# Mutating a nanobody against a Thermotogales ABC transporter related protein

The target is an ABC transporter related protein from Thermotogales, possibly a single domain of it.

Target sequence: MEKVVSLINVSKSFGKLKVLENVNLTIRSKDAIAVVGKSGCGKTTLLRLIAGLETPTTGYIERNYSKLGYVFQEDRLIAWKTVYENLAFVCEDEVKIREVLDLVKLKDFAFYKPHQLSGGMRQRVNLARALVYQPQLLLLDEPFQSLDLLTKVSLVEELSDIFKKLDVTYIIVTHDVRESVTLARKIYVLAGSPATIVDEIEVEKDTNFLDVEQRICSIIAKYENQSLL

Starting nanobody, numbered sequentially along the chain: ELQLVESGGGLVQAGGSLTVSCAASGRLDEFSPVGWSRQAPGKERELVAGIILVDIIKYADTVKGRFTISRDNAKNTLYLQMNSLKPEDTAMYYCAASNPDRSGEWKAYWGQGTQVTVSG

Here is the predicted structure of the unmutated complex.
């Protein structure tokens, strides 16, 4: 599989604050990757480095994509434009827009504005906007954090099916182990201060969620104690 | 809290070029959309060029091929390079940046504008 992005010994500091240290990560075409870690540990910084919004302090990043989709934690929808108009901002193909709206179950809401939508519906628009752009790499920054449990569970399952159908290359950052097991075929655990990748877990059809959760929690706890020291 | 200050406007002959700049007091890459709008006398404000998300750029049809928007994240500065200027490009040019606030409500920040006048 072709490399889409490679981080080679990447460290990132903001002044004296070290956030990431010696991160090595390769994303290949059709990869389904999750990065799991505690809130505030550097997950967003990692995505921003991949996207080119941040420059490594040391190390380097090889990028082999020209179209990038980025689903920010906040939906960043244009509030005074309709659902359709938000998608039309990034894609001029009306047929594709309607197909993606149908795929995310919003075809009847094309002329609604964001304030007329539930949080779950706004996240569907956010995802649809990224999908209709047809990126070579999709970055997702905690896309379900603001959703209630039932809405989140439903959307995560639907997104898993959509990503498989469209054969999407993506990396999601999340603190939720259940999301990572549902959406990813490979999970990276980000831990420490400064943070680095401390574990890599393959997710297979017979993978036990509780075993993965226990493994992740144990590793994070180990590195929290080292940070305190 | 974000402050936007435009500069670089002025008088230019038709067919000429001009670059306007927008200096931001904070990180522009944390806002989406960011861009330029213009308002000619007696007309409504219209979008000229915008950047959404990371690097998705859209231009008004009237300026495609002539204007180029860019962003320098290190300097927190947004630029609009205007080439092949026409008298109908005469307008006050405004820099804008938008995001939801912490409560999820939309908040937009505007500069005071810089005048571009195309003679000829």
């Amino acid at each position: 599989m072709e490399k889409v992005v490679s981080l080679i010994n990447v460290s990132k500091s903001f002044g004296k604050l070290k956030v990431l240290e010696n991160v090595n990560l390769t994303i290949r075409s059709k990869d389904a990757i999750a990065v799991v870690g505690k809130s505030g540990c550097g997950k967003t910084t990692l995505l921003r480095l991949i996207a080119g919004l941040e420059t490594p302090t040391t190390g380097y990043i090889e990028r082999n994509y020209s179209k990038l989709g980025y689903v920010f934690q906040e939906d960043r929808l244009i509030a005074w434009k309709t659902v359709y108009e938000n998608l039309a901002f990034v894609c001029e193909d009306e047929v594709k827009i309607r197909e993606v709206l149908d795929l995310v179950k919003l075809k009847d809401f094309a002329f609604y504005k964001p304030h007329q939508l539930s949080g779950g519906m706004r996240q569907r628009v956010n995802l649809a906007r990224a999908l209709v752009y047809q990126p070579q790499l999709l970055l997702l920054d905690e896309p379900f954090q603001s959703l209630d449990l039932l809405t989140k569970v439903s959307l995560v399952e639907e997104l898993s099916d959509i990503f498989k159908k469209l054969d999407v290359t993506y990396i999601i950052v999340t603190h939720d182990v259940r999301e990572s097991v549902t959406l990813a075929r490979k999970i990276y655990v980000l831990a420490g201060s400064p943070a680095t990748i401390v574990d890599e877990i393959e997710v297979e059809k017979d993978t036990n969620f509780l075993d993965v959760e226990q493994r992740i929690c144990s590793i994070i706890a180990k590195y929290e104690n080292q940070s305190l020291l | 809290e974000l402050q936007l200050v435009e500069s670089g406007g002025g008088l230019v002959q038709a067919g000429g070029s001009l670059t306007v700049s927008c200096a931001a007091s904070g990180r522009l890459d944390e806002f989406s959309p960011v861009g330029w709008s213009r308002q000619a006398p007696g007309k409504e404000r219209e979008l000229v060029a915008g950047i959404i998300l990371v690097d998705i750029i859209k231009y008004a049809d009237t300026v495609k091929g002539r204007f180029t928007i860019s962003r320098d994240n290190a300097k927190n500065t947004l630029y609009l390079q205007m080439n092949s200027l026409k008298p109908e490009d005469t307008a006050m040019y405004y820099c804008a940046a938008s995001n939801p606030d912490r409560s999820g409500e939309w908040k937009a920040y505007w500069g005071q504008g810089t005048q571009v006048t195309v003679s000829g």

Every structure and outcome here is a computed prediction, with nothing measured in the lab.

## 1. Lys58 to Tyr

Mutating the binder's Lys58 to Tyr, in CDR2, is predicted to be damaging. A flexible cation gives way to an aromatic ring, but neither the starting design nor the mutant can be placed reliably on the target, so there are no contacts to interpret. The starting design remains the parent.

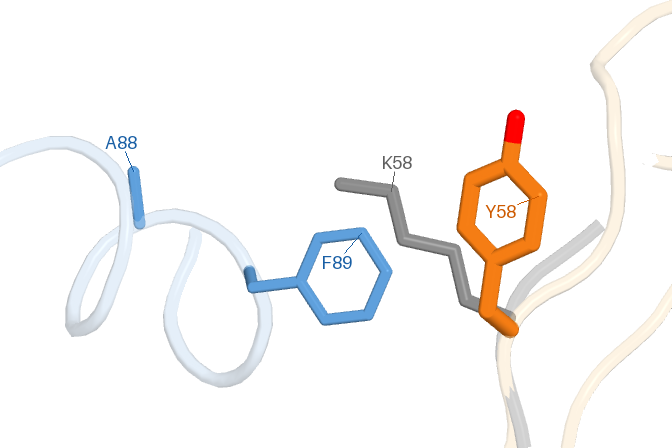
Lys58 to Tyr, with the old side chain in gray, the new one in orange, and target Ala88 and Phe89 in blue. Throughout, dashed lines are the polar contacts of just the one model drawn; the discussion ignores those that don't recur across predictions.

## 2. Lys58 to Val and Trp106 to Gln

With Lys58 to Val in CDR2 and Trp106 to Gln in CDR3, the modelled interaction gets weaker. The pair removes a charge and a large aromatic surface. The binding mode is still undefined, and we cannot say which loss matters.

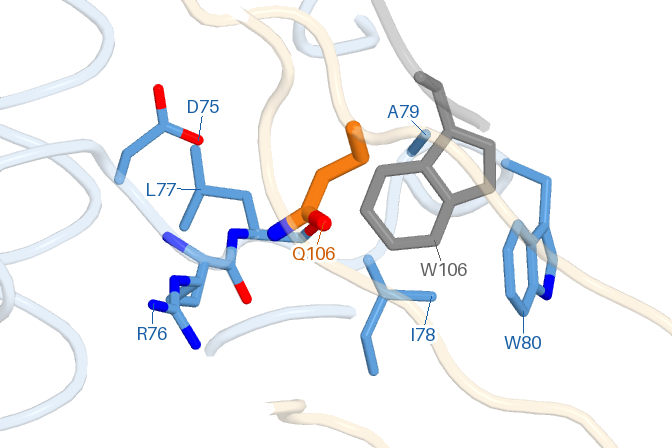
Trp106 to Gln, shown with target residues Asp75 through Trp80.

## 3. Glu30 to Asp and Leu53 to Ile

A binder carrying Glu30 to Asp in CDR1 and Leu53 to Ile in CDR2 is predicted to bind worse. Both mutations are conservative, one shortening an acid and the other moving a hydrophobic branch toward the backbone. Without a dependable complex, the result goes unexplained.

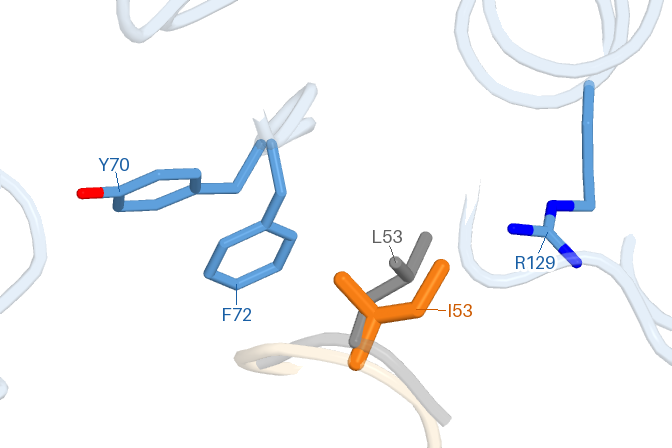
Binder Leu53 to Ile, shown with target Tyr70, Phe72 and Arg129.

## 4. Val54 to Phe

Val54 to Phe, in CDR2, is predicted to be damaging. The side chain stays hydrophobic but grows considerably. The binder's placement is too uncertain to tell whether crowding is responsible, and the parent stays as it is.

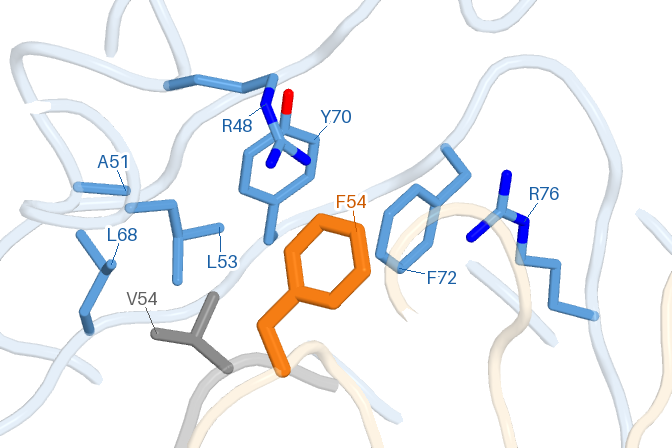
Val54 to Phe among target residues including Leu53, Leu68, Tyr70 and Phe72.

## 5. Arg102 to Gly

Arg102 to Gly, in CDR3, is predicted to be advantageous, and this design becomes the parent. The binder now adopts a defined pose, although Gly102 itself makes no consistent contact with the target. The benefit may be indirect: removing a bulky cation, or freeing the backbone, could help the rest of the loop settle.

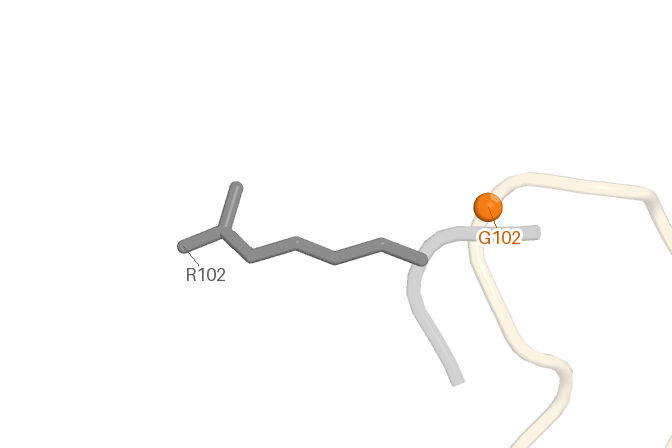
Arg102 to Gly, with no target residue near enough to draw.

## 6. Val54 to Gly

With Val54 to Gly in CDR2, the modelled interaction gets much weaker. In the parent, the valine rests against a hydrophobic patch formed by target Leu53, Leu68 and Tyr70. Glycine has no side chain to cover that patch, and the mutant loses its defined pose. Lost packing is a likely cause, perhaps along with a looser loop.

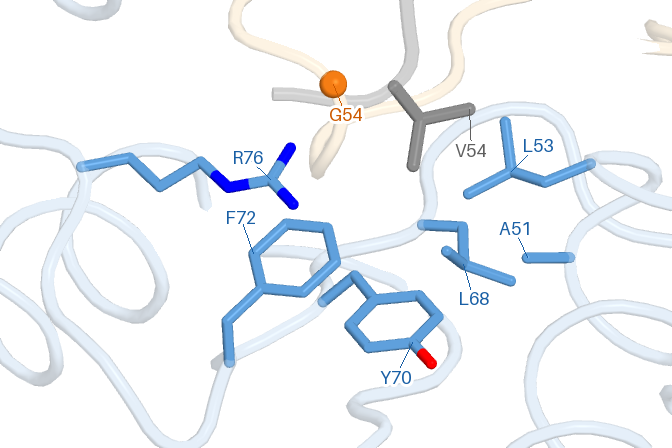
Val54 to Gly, with nearby target residues including Leu53, Leu68 and Tyr70.

## 7. Arg27 to Glu

Arg27 to Glu, in CDR1, is predicted to be severely damaging. The parent's arginine forms a salt bridge with target Glu54 while lying near the like charge of target Arg48. Reversing the charge might suit Arg48, but it would put two acids together, and no reliable pose survives. In this parent's arrangement, the pairing with Glu54 seems to outweigh the repulsion.

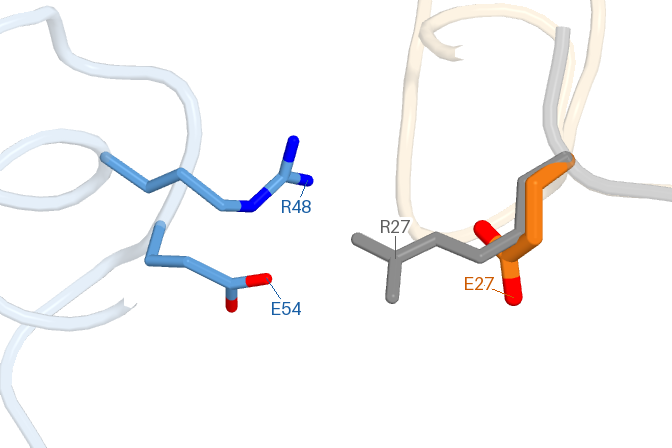
Arg27 to Glu beside target Arg48 and Glu54.

## 8. Val54 to Gly and Trp106 to Phe

Combining Val54 to Gly in CDR2 with Trp106 to Phe in CDR3 gives a design predicted to bind far worse. The parent's Trp106 lies against target Arg76, Leu77 and Ala79, whereas the mutant cannot be placed with confidence. Val54 to Gly is already very damaging alone, so we learn little about the smaller ring.

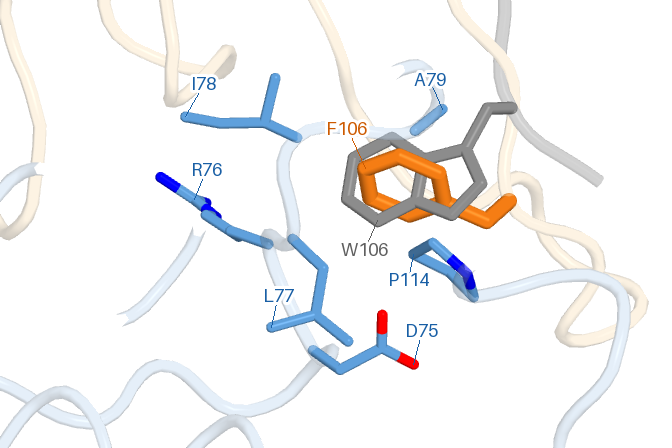
Trp106 to Phe, shown with target Asp75 through Ala79 and Pro114.

## 9. Ile56 to Val and Lys58 to Glu

Ile56 to Val and Lys58 to Glu, both in CDR2, make the modelled interaction much weaker. In the parent, Ile56 contacts target Val90 and Tyr133, and Lys58 lies against target Phe89. The mutant has no settled pose. Trimming the isoleucine could loosen the packing, and a carboxylate is generally a poorer partner for an aromatic face than lysine, but the two effects cannot be separated.

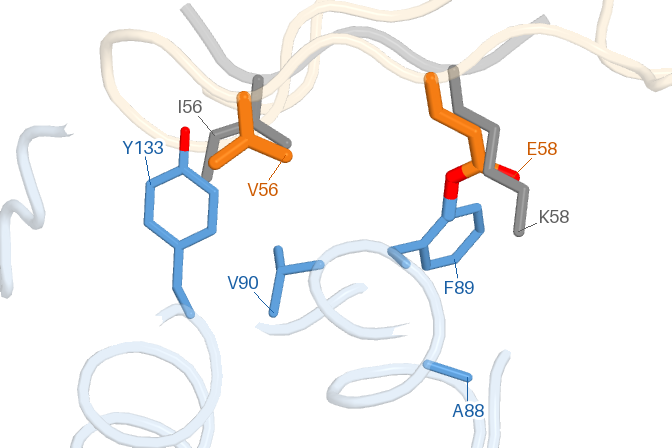
Ile56 to Val and Lys58 to Glu, with target Ala88, Phe89, Val90 and Tyr133.

## 10. Leu53 to Ile and Val54 to Gly

Together, Leu53 to Ile and Val54 to Gly in the binder's CDR2 are predicted to be severely damaging. The parent's Leu53 packs against target Phe72 and Arg129, next to Val54 on its hydrophobic patch. As in the other designs with Gly54, the pose becomes uncertain, so the glycine alone could account for the result.

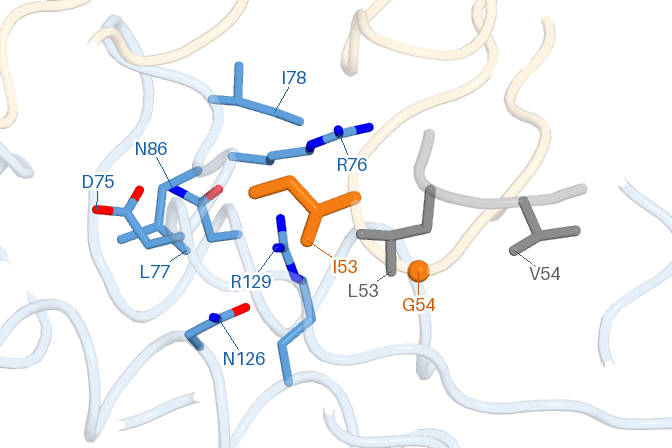
Leu53 to Ile and Val54 to Gly, overlaid on the parent's pose, with target residues including Arg76, Ile78 and Arg129.

## 11. Pro33 to Leu and Trp106 to His

With Pro33 to Leu in CDR1 and Trp106 to His in CDR3, the design is predicted to bind worse. Both original residues meet the same target loop, Pro33 at Ile78 and Trp80, and Trp106 at Arg76, Leu77 and Ala79. The mutant's placement is unreliable, which may reflect the loss of proline's rigidity, tryptophan's broad surface, or both. The parent still carries only Arg102 to Gly.

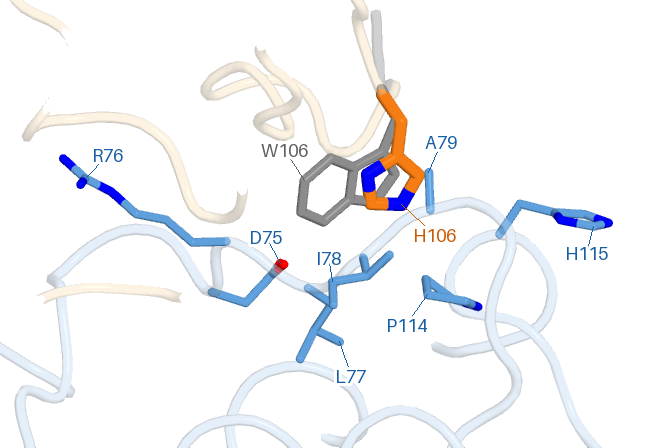
Trp106 to His, shown with target Asp75 through Ala79, Pro114 and His115.

## 12. Phe31 to Leu and Leu53 to Ile

With Phe31 to Leu in CDR1 and Leu53 to Ile in CDR2, the modelled interaction gets much stronger, and this design becomes the parent. Phe31 only grazes target Arg76, whereas Leu31 packs against target Leu53 and Phe72. Binder position 53 eases away, going from packing on target Phe72 and Arg129 to just brushing those two and Tyr70.

The pose shifts, and the charges find new partners. Binder Asp29 moves its salt bridge from target Arg48 to Arg76, while binder Glu30 takes up Arg48. Binder Lys58 gains a hydrogen bond to the backbone of target Ala88. Binder Arg27 gives up its bridge to target Glu54 but also escapes the like charge of Arg48.

The gain plausibly comes from this wider reseating. Neither mutation is tested alone, so the credit belongs to the pair.

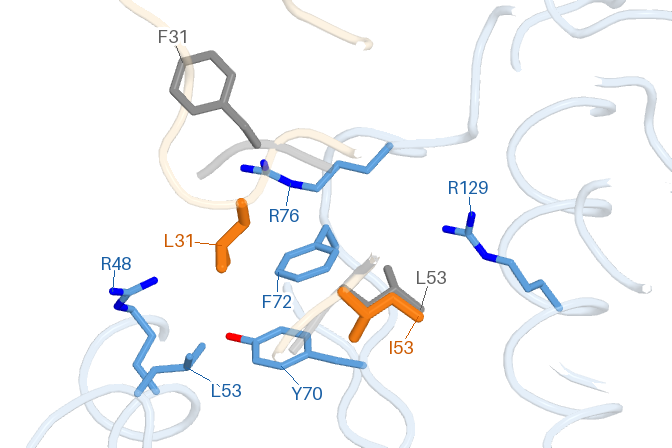
Binder Phe31 to Leu and Leu53 to Ile, with target Arg48, Leu53, Tyr70, Phe72, Arg76 and Arg129.

## 13. Ile53 to Phe and Val54 to Phe

Ile53 to Phe and Val54 to Phe, in CDR2, are predicted to be severely damaging as a pair. Both rings find partners. Phe53 packs against target Tyr70, Arg129 and Ala130, and Phe54 keeps the valine's contact with target Leu53 while adding Phe72. Binder Pro33 also picks up target Leu77.

However, the salt bridges from binder Asp29 and Glu30 disappear, and Leu31 loses target Leu53. The extra bulk in CDR2 seems to displace CDR1, costing more than the new packing returns.

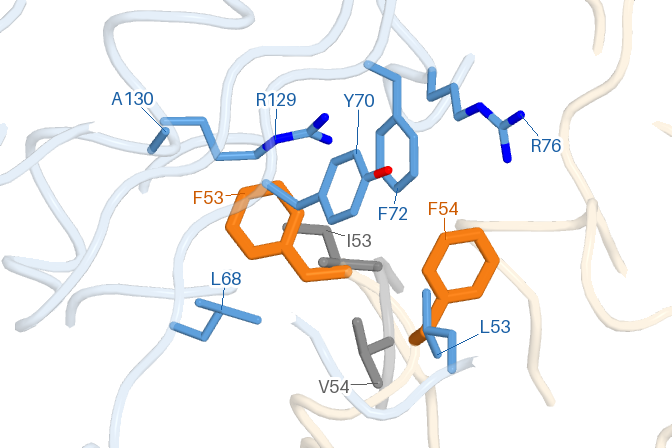
Ile53 to Phe and Val54 to Phe among target residues including Leu53, Tyr70, Phe72, Arg129 and Ala130.

## 14. Pro33 to Asn and Gly50 to Met

A design with Pro33 to Asn in CDR1 and Gly50 to Met in CDR2 is predicted to bind far worse. In the parent, Pro33 sits against target Ile78 and Gly50 just reaches target Phe89. The mutant has no dependable pose. Asparagine would bring a polar group to a hydrophobic contact, and methionine may not fit where glycine does, so either could be responsible.

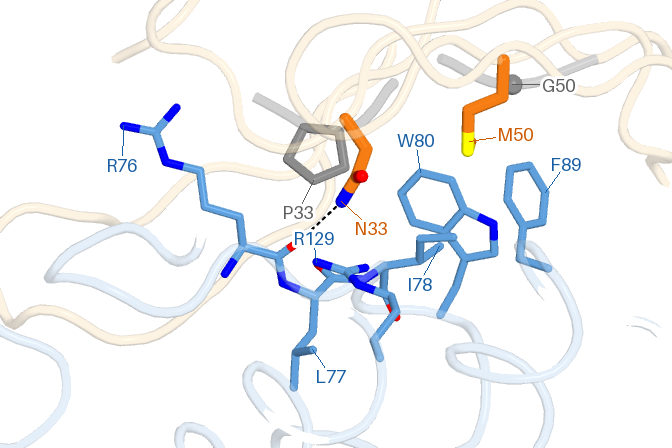
Pro33 to Asn and Gly50 to Met, with target residues including Ile78, Trp80 and Phe89.

## 15. Lys58 to Phe and Lys107 to Met

Lys58 to Phe in CDR2 and Lys107 to Met in CDR3 leave the modelled interaction much weaker. The parent's Lys58 hydrogen bonds to the backbone of target Ala88 and lies against Phe89, while Lys107 only skims target Ala79. With both replaced, the pose is uncertain. Position 58 is the likelier culprit, since a phenyl ring cannot replace lysine's hydrogen bonding, but this step does not isolate it. Neither mutation is kept.

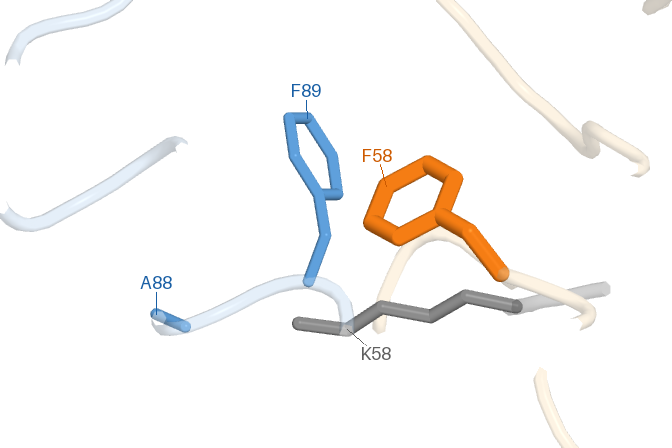
Lys58 to Phe beside target Ala88 and Phe89.

## What the predictions favor

The best design is the one from step 12, carrying Phe31 to Leu, Leu53 to Ile and Arg102 to Gly. It is predicted to bind far better than the starting nanobody, through a confidently modelled interface.

Final sequence: ELQLVESGGGLVQAGGSLTVSCAASGRLDELSPVGWSRQAPGKERELVAGIIIVDIIKYADTVKGRFTISRDNAKNTLYLQMNSLKPEDTAMYYCAASNPDGSGEWKAYWGQGTQVTVSG

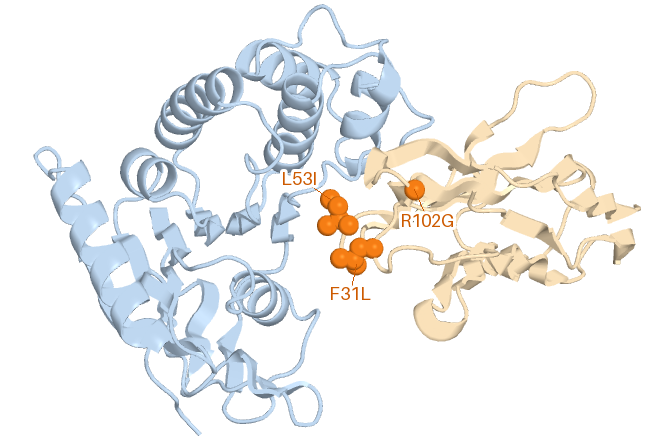
The final complex, with the target in pale blue, the binder in pale orange, and side chains that differ from the start as orange spheres.

In CDR1, the predictions favor acids at 29 and 30, paired with target Arg76 and Arg48. They also favor aliphatic side chains on the target's hydrophobic patches. Binder Leu31 and Val54 share target Leu53, with Leu31 also reaching Phe72. Binder Ile52 and Ile56 both meet target Phe89, and between them cover Ile78, Val90, Arg129 and Tyr133. Alongside, binder Lys58 supplies both packing and a hydrogen bond to the target backbone.

The target loop from Glu74 to Trp80 is held by binder Pro33 and much of CDR3. Trp106 covers target Glu74 and Arg76, and Ser98 hydrogen bonds to the backbone of target Leu77 and Ala79. Binder Ala96, Ala108 and framework Trp110 gather around target Trp80. Those three, like Asp29, Ile52 and Ser98, are never mutated, so their roles rest on modelled contacts alone. Away from the contacts, glycine is favored over arginine at 102.

The clearest thing to avoid is stripping the side chain from binder position 54 or enlarging it to phenylalanine. Tyrosine at 58 and glutamate at 27 are also disfavored, though each is tested only in an earlier parent. Paired mutations argue more tentatively against replacing Pro33 or Trp106, and against adding CDR2 bulk that gains packing at the expense of the CDR1 salt bridges.